Mutating a minibinder against an FMN reductase-like protein

The target is an NADPH-dependent FMN reductase-like domain-containing protein from Micrococcales, or possibly one domain of it.

Target sequence: MRNPHENPTRIGIVVGSLAAKSINRRLATAITHLIGDRAVCVDIPIDIPLYNYDLDDNVPAAVHAMKRQFANLDGALFATPEYNRSMPAALKNVFEWGMRPWPQNIFKGMPAGIVGAAPGSIGTALAQHDLRNTLAHIGMPTLTLPEVFLTYRDEDFDNGHVVCERTRAYLQEWVDSFLAHVELHRQS

Starting binder sequence: MRRSRDEEDREDEERQETIEGLEFYLEYMLKAVRTGEVKKYSPEQRQELIERYNRALKRYRELAAQ

A model of the two together, with the target as the first chain:
Amino acid sequence: MRNPHENPTRIGIVVGSLAAKSINRRLATAITHLIGDRAVCVDIPIDIPLYNYDLDDNVPAAVHAMKRQFANLDGALFATPEYNRSMPAALKNVFEWGMRPWPQNIFKGMPAGIVGAAPGSIGTALAQHDLRNTLAHIGMPTLTLPEVFLTYRDEDFDNGHVVCERTRAYLQEWVDSFLAHVELHRQS
Amino acid sequence: MRRSRDEEDREDEERQETIEGLEFYLEYMLKAVRTGEVKKYSPEQRQELIERYNRALKRYRELAAQ
Repeated sequence: MRNPHENPTRIGIVVGSLAAKSINRRLATAITHLIGDRAVCVDIPIDIPLYNYDLDDNVPAAVHAMKRQFANLDGALFATPEYNRSMPAALKNVFEWGMRPWPQNIFKGMPAGIVGAAPGSIGTALAQHDLRNTLAHIGMPTLTLPEVFLTYRDEDFDNGHVVCERTRAYLQEWVDSFLAHVELHRQS
Repeated sequence: MRRSRDEEDREDEERQETIEGLEFYLEYMLKAVRTGEVKKYSPEQRQELIERYNRALKRYRELAAQ
């Protein structure tokens, strides 16, 4: 673990939902609190225009801002809902823009982690499967274990914190593994 | 009719974001040349990259001169 006084680790938090009452925003917030002062967490907004090849010479300002935020990160955490057995369109759109204009790739080599929560027992597992394929293609070394397919319950969370001890311990194990994964790839 | 202060502020922020984004793209491409990453591309691909770089640089200079 890097000494936060010397060069704090910067983690992008990419929540794959635009919904105001996002389950995965609540999950991401709880994980940010578990990370604590071990890293600086930066929210990466995904509400950007849809990618279009005709815009390669006229990249929207919001897309430029997103790319510059990624440039300052040591790793990225993706908290994804599952829409139609896959990741949401708005999340996929981030990857489409970050690979354009060709040959720009703002992701290559950056370590990634994936989590997800849903009301059902699938816990966004199928979305995470598709997301892993995308992250592999764009060159992000992604934490393999442990996985987080969380069945979301309101009573497990309070004011941005996870309060169910079983869930807290599970997420803490993931956080520890993710931060170690990020540190391993920063030093290569 | 004059634009509101909020509209002027938003347009200024977007212009500045675009300037900085073009700087980031231009620096990314210079690094790709310096590190040899572009050597694996065909002559046609390299020409496409040169033309795109020049268009981005022109756009950058136009915005920065305002």

Nothing here is measured: every structure is computed, and every statement about binding is inferred from those predictions.

The first candidate makes mutations G21L and Y28M in helix 1 of the starting binder, our initial reference. Gly21 only grazes target His64 and Arg68, while Tyr28 rests against target Gln104 and hydrogen-bonds to the Asn105 backbone. By the model, the candidate is far less likely to bind, and it cannot be placed reliably. Leucine may crowd a tight spot, and methionine lacks tyrosine's hydroxyl.

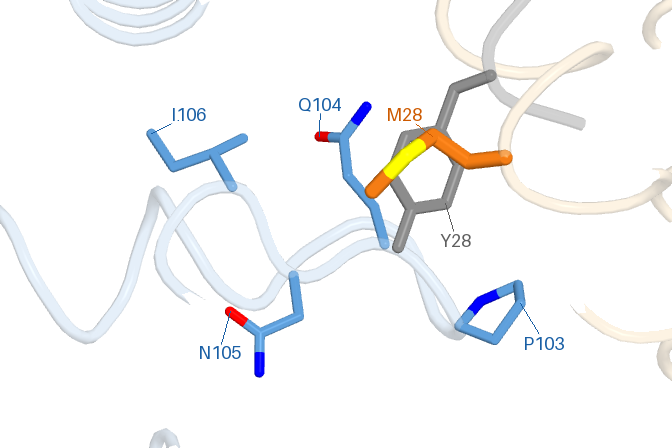
Y28M beside target Pro103, Gln104, Asn105 and Ile106, with the old side chain gray, the new one orange and target residues blue. These views use one predicted model apiece and draw its polar contacts as dashes; the text follows the consensus of the predictions, so the two can differ.

Next come E14W and T18N, earlier in helix 1, where Glu14 touches target Ala61 and Thr18 touches target His64. The calculation strongly disfavors the pair and finds no dependable binding position. Tryptophan may be too bulky here, or asparagine too polar and too poor a helix former.

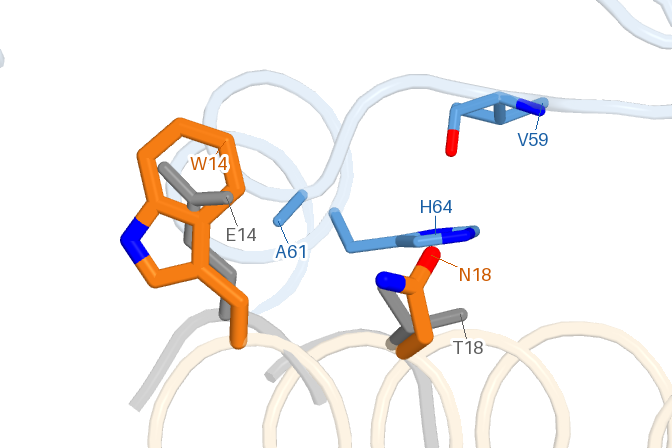
E14W and T18N near target Val59, Ala61 and His64.

E17V is paired with Y41L. Glu17 lies against target Ala61 and Ala65 and forms a salt bridge with Arg68. Tyr41, in the binder's loop, contacts target Trp102 and Pro103. This candidate is much less likely to bind, by the model, and its placement is uncertain. Losing either the charge pair or the aromatic ring could explain it.

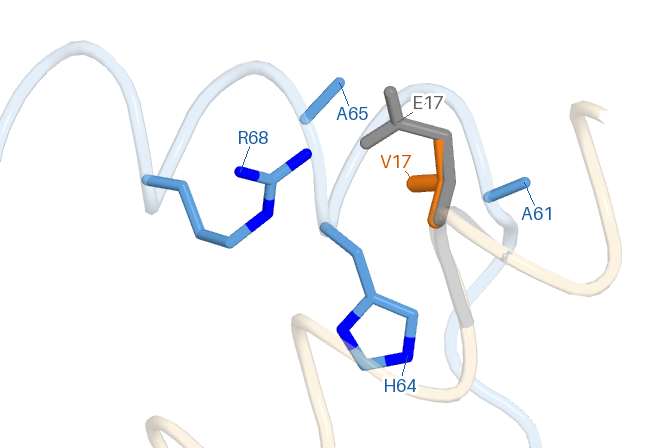
E17V, overlaid on the reference pose, with target Ala61, His64, Ala65 and Arg68.

E14D and L49M change one residue in each helix. Glu14 touches target Ala61, and Leu49 sits against target Trp102 and Pro103. The calculation favors this candidate, which becomes the reference. Asp14 and Met49 keep the same partners, so the contacts do not explain the gain. Flexible methionine may fit the two rings more closely, but neither mutation is tested alone.

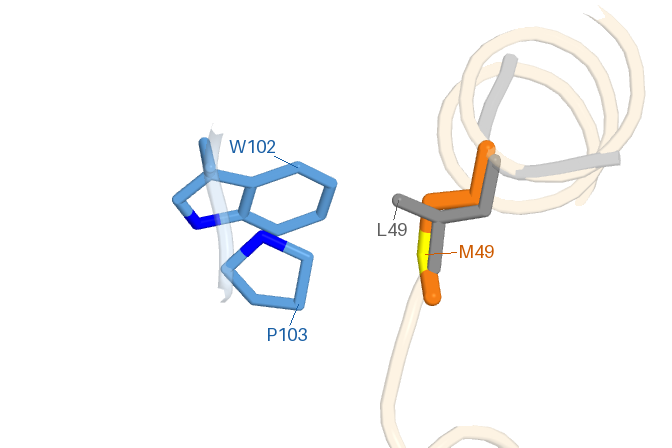
L49M beside target Trp102 and Pro103.

On this background come Y25Q and R59S. Tyr25 in helix 1 lies against target Pro101, and Arg59 in helix 2 hydrogen-bonds to target Asn58. Binding is far less likely, by the model, and no trustworthy complex emerges. Glutamine lacks the flat ring that suits a proline, and serine is probably too short to replace the arginine.

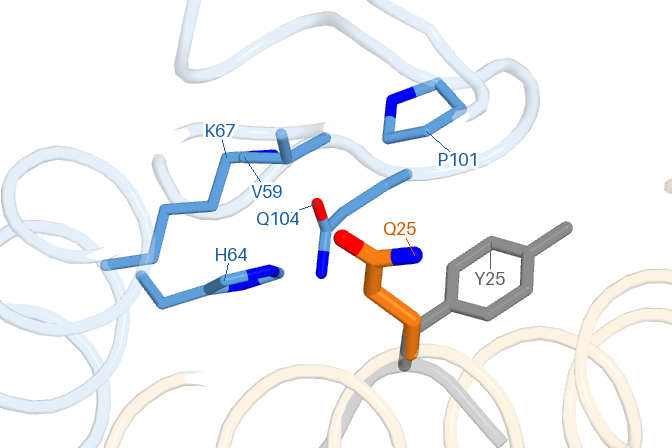
Y25Q among target Val59, His64, Lys67, Pro101 and Gln104.

G21F and Y41F introduce two phenylalanines, replacing the glycine that skims target His64 and Arg68 and the tyrosine that meets target Trp102 and Pro103. The candidate is heavily disfavored by the calculation. Phe41 keeps the old partners, Phe21 reaches target Val59, His64 and Pro101, and binder Phe24 gains His64 and Gln104. However, binder Asp14, Glu17 and Thr18 lose contact with Ala61, Ala65 and His64, respectively. The ring at 21 may wedge the early part of helix 1 away from the target.

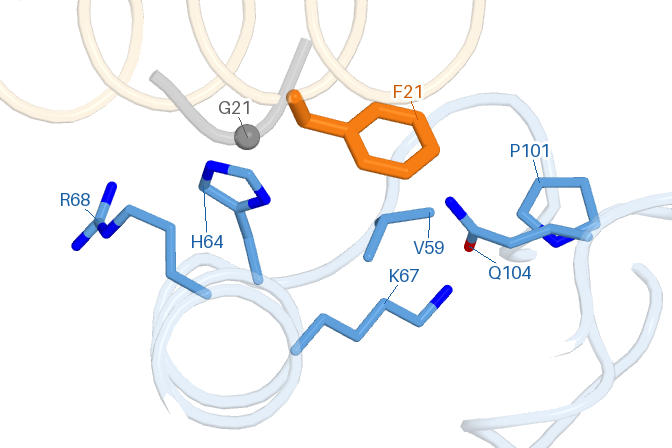
G21F with target Val59, His64, Lys67, Arg68, Pro101 and Gln104.

Another candidate combines G21R, again facing target His64 and Arg68, with Q45D in helix 2, where Gln45 touches target Trp102. The model finds it much less likely to bind and cannot settle on a position. Like leucine and phenylalanine, arginine may simply be too large at 21. Aspartate also offers the tryptophan less surface than glutamine does.

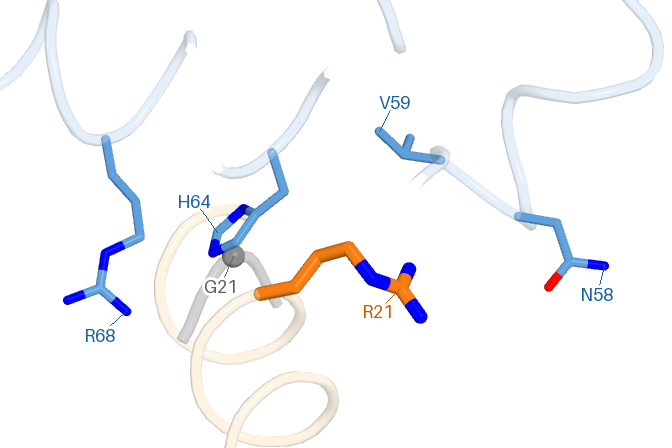
G21R near target Asn58, Val59, His64 and Arg68.

E20P and E48L replace two glutamates. Glu20 rests on target Arg68 and forms a salt bridge with it, while Glu48 in helix 2 has no consistent partner. The calculation disfavors them by a wide margin, leaving the binding mode unresolved. Proline is the natural suspect, since it interrupts backbone hydrogen bonding in the middle of a helix.

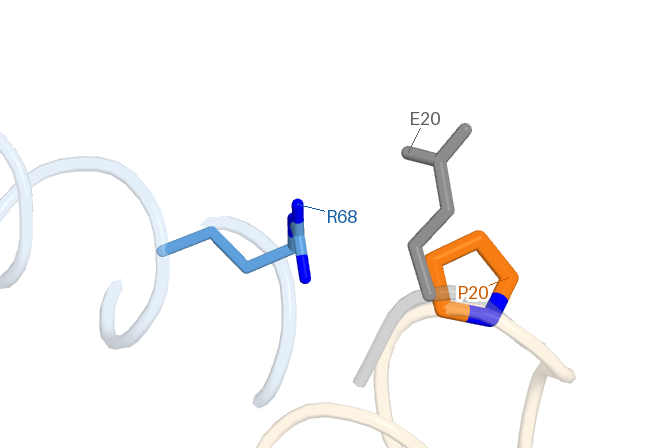
E20P beside target Arg68.

T18I and E20A alter the threonine against target His64 and the glutamate paired with target Arg68. This candidate is more likely to bind, by the model, and takes over as the reference. Ile18 touches both Ala61 and His64, Ala20 stays against Arg68 without the salt bridge, and binder Arg59 gains a hydrogen bond to the target Asp57 backbone. Isoleucine's larger nonpolar surface and alanine's preference for helices may both help. The salt bridge from position 20 appears dispensable.

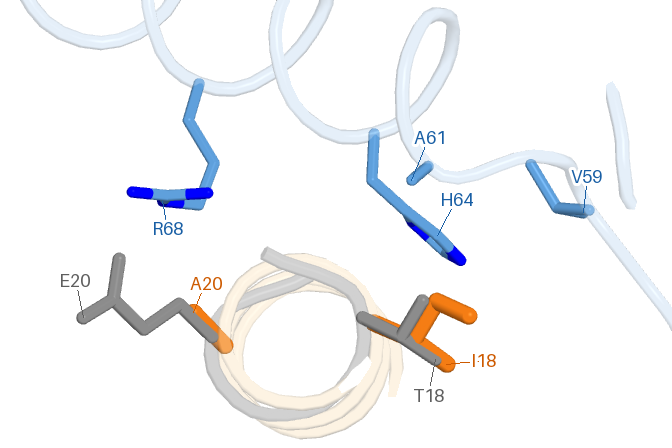
T18I and E20A with target Val59, Ala61, His64 and Arg68.

Y25F and Y28F each remove a hydroxyl. In the new reference, Tyr25 contacts target Pro101 and Gln104 and hydrogen-bonds to the Trp102 backbone. Tyr28 lies along target Pro103, Gln104 and Asn105, bonding to the Asn105 backbone. The calculation disfavors the change. The rings keep their partners except Asn105, but both hydrogen bonds vanish. Binder Glu37 loses its salt bridge to target Lys108, and binder Arg52 trades its contact against Trp102 for a bond to that residue's backbone. One or both hydroxyls probably help anchor the target loop.

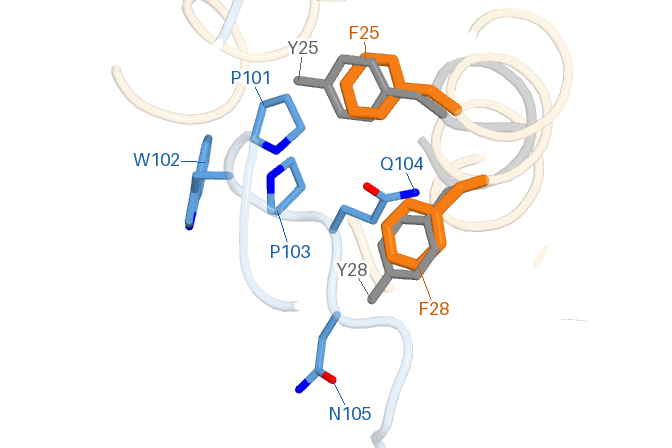
Y25F and Y28F along target Pro101, Trp102, Pro103, Gln104 and Asn105.

Y25L changes that same tyrosine beside target Pro101, Trp102 and Gln104, and comes with R52I. In helix 2, Arg52 forms a salt bridge with target Asp56 and leans on Trp102, close to the like-charged Arg100. By the model, binding becomes far less likely, with no reliable arrangement of the chains. Nonpolar side chains can supply neither the hydrogen bond nor the salt bridge, which may be the cause.

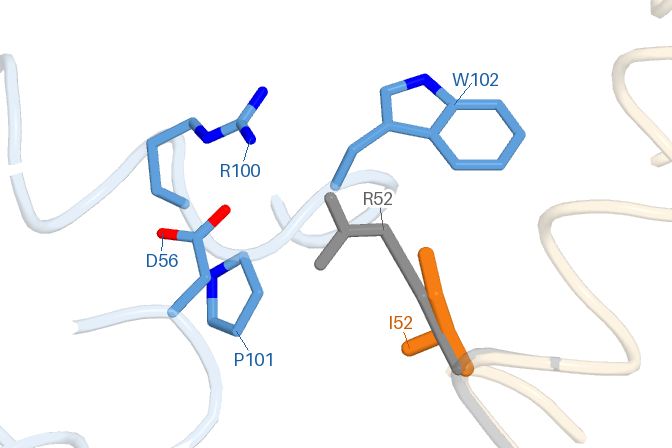
R52I, overlaid on the reference pose, with target Asp56, Arg100, Pro101 and Trp102.

E17F is tried with R52N. Glu17 now touches target Ala61, His64 and Ala65, bonds to the Ala65 backbone and pairs with Arg68, while Arg52 pairs with target Asp56. The candidate is strongly disfavored, and the calculation cannot place it with confidence. Each helix gives up a charge that complements the target, a plausible reason for the drop.

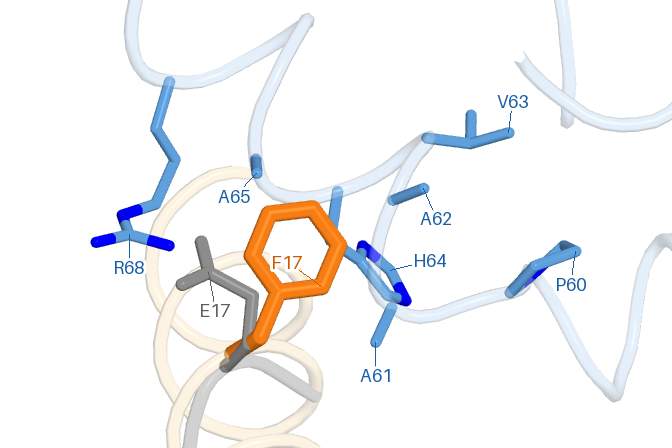
E17F, overlaid on the reference pose, with target Pro60 through Ala65 and Arg68.

E17D and Y28E replace the glutamate paired with target Arg68 and the tyrosine bonded to the target Asn105 backbone. The model rates this candidate much less likely to bind and yields no convincing complex. Aspartate keeps the charge but may lack the reach, and glutamate has neither tyrosine's ring nor its hydrogen-bond donor.

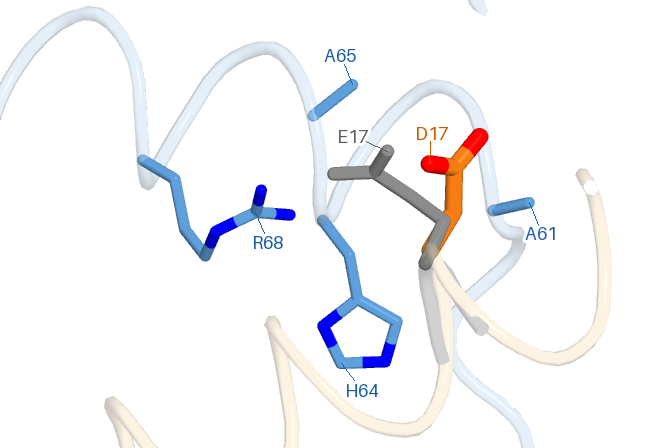
E17D, overlaid on the reference pose, with target Ala61, His64, Ala65 and Arg68.

F24L and E48S both shrink side chains. Phe24 in helix 1 meets target Lys67 and Ala71, and Glu48 in this reference touches target Trp102. The candidate is about as likely to bind, by the model, so the reference stays. Leu24 contacts Arg68 and Ala71, Ser48 just brushes Trp102, and binder Arg59 loses its contacts with target Asp57 and Asn58. Position 24 seems to need nonpolar bulk rather than a ring specifically.

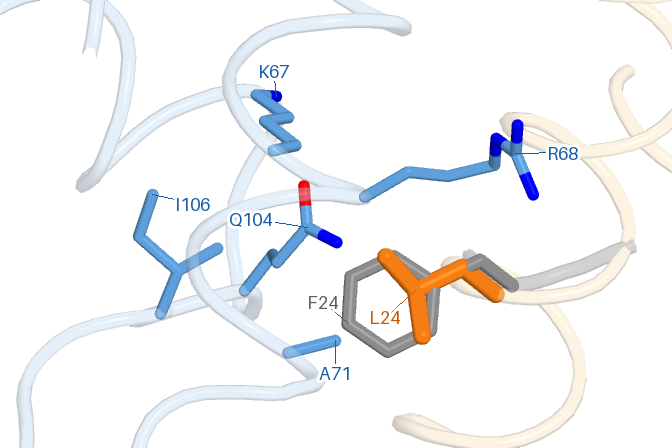
F24L among target Lys67, Arg68, Ala71, Gln104 and Ile106.

With E37F and M49S, the mutations fall on a loop glutamate that pairs with target Lys108 and on the methionine against target Trp102 and Pro103. The calculation sharply disfavors them, and the binder's position is uncertain. Serine probably leaves bare the rings that leucine and methionine cover, though the loss of the charge pair may also matter.

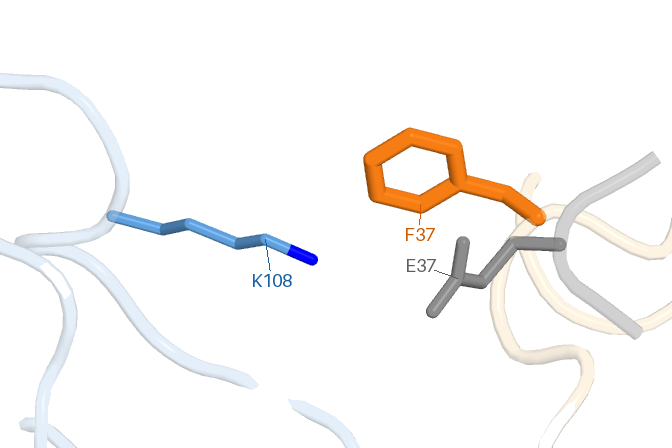
E37F, overlaid on the reference pose, beside target Lys108.

E17D returns, this time with E48K. Glu17 spans target Ala61, His64, Ala65 and Arg68, and Glu48 touches target Trp102. This combination is far less likely to bind, by the model. Asp17 retains only Ala61, without the salt bridge or hydrogen bond, and Lys48 finds no lasting partner. Binder Tyr25 loses its Trp102 bond and Gln104 contact, and binder Tyr28 loses Pro103. This supports the idea that glutamate's length matters at 17, although the lysine may share responsibility.

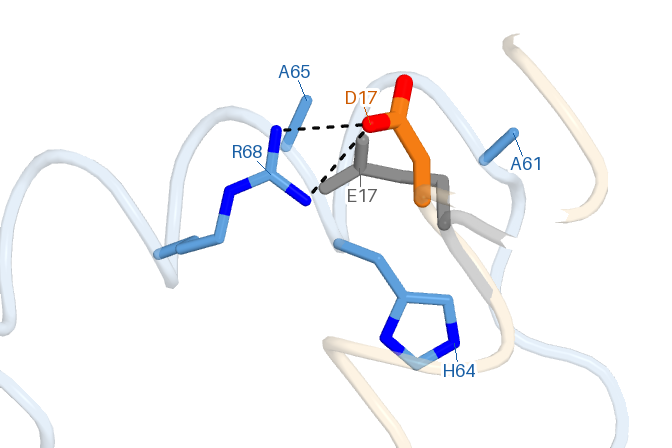
E17D with target Ala61, His64, Ala65 and Arg68.

E48K and R55E reverse two charges on helix 2, where Glu48 touches target Trp102 and Arg55 lies against target Asp57 in a salt bridge. The candidate is strongly disfavored by the calculation, which gives no dependable placement. Glu55 would likely repel Asp57, but Lys48 also appears in the previous candidate and cannot be cleared.

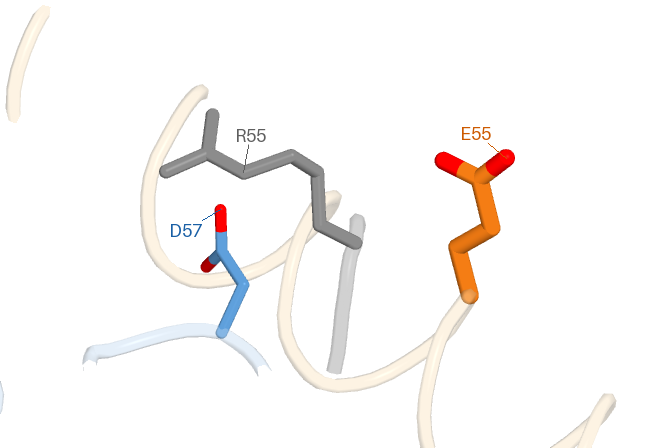
R55E beside target Asp57.

The best design is the reference carrying E14D, T18I, E20A and L49M. By the model, it is far more likely to bind than the starting binder, and its interface is predicted with confidence.

Final binder sequence: MRRSRDEEDREDEDRQEIIAGLEFYLEYMLKAVRTGEVKKYSPEQRQEMIERYNRALKRYRELAAQ

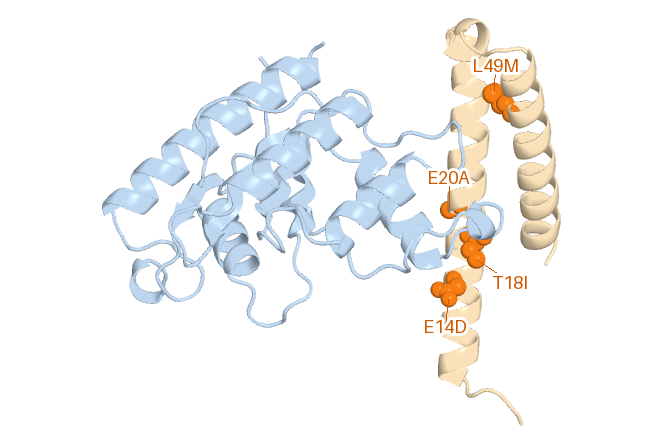
The final complex, with the target pale blue, the binder pale orange and side chains that differ from the start as orange spheres.

Because mutations come in pairs, preferences at single positions remain inferences. Along the target helix from Ala61 to Ala71, the predictions favor a close-fitting binder helix: aspartate at 14, glutamate at 17 to reach Arg68, isoleucine at 18, alanine at 20, glycine at 21, and phenylalanine or leucine at 24. At the target loop from Pro101 to Asn105, they favor binder tyrosines at 25 and 28, whose rings cover the loop while their hydroxyls bond to its backbone. Binder Tyr41, Gln45 and Met49 gather around target Trp102. The favored design also matches charges, with binder Arg52 and Arg55 facing target Asp56 and Asp57, and binder Glu37 facing target Lys108.

The predictions argue against bulky residues at binder position 21, proline within helix 1, shortening or neutralizing Glu17, replacing the interface tyrosines, a small polar residue at 49, and removing the arginines that face the target's aspartates. Position 48 tolerates serine, but candidates with leucine or lysine there are disfavored.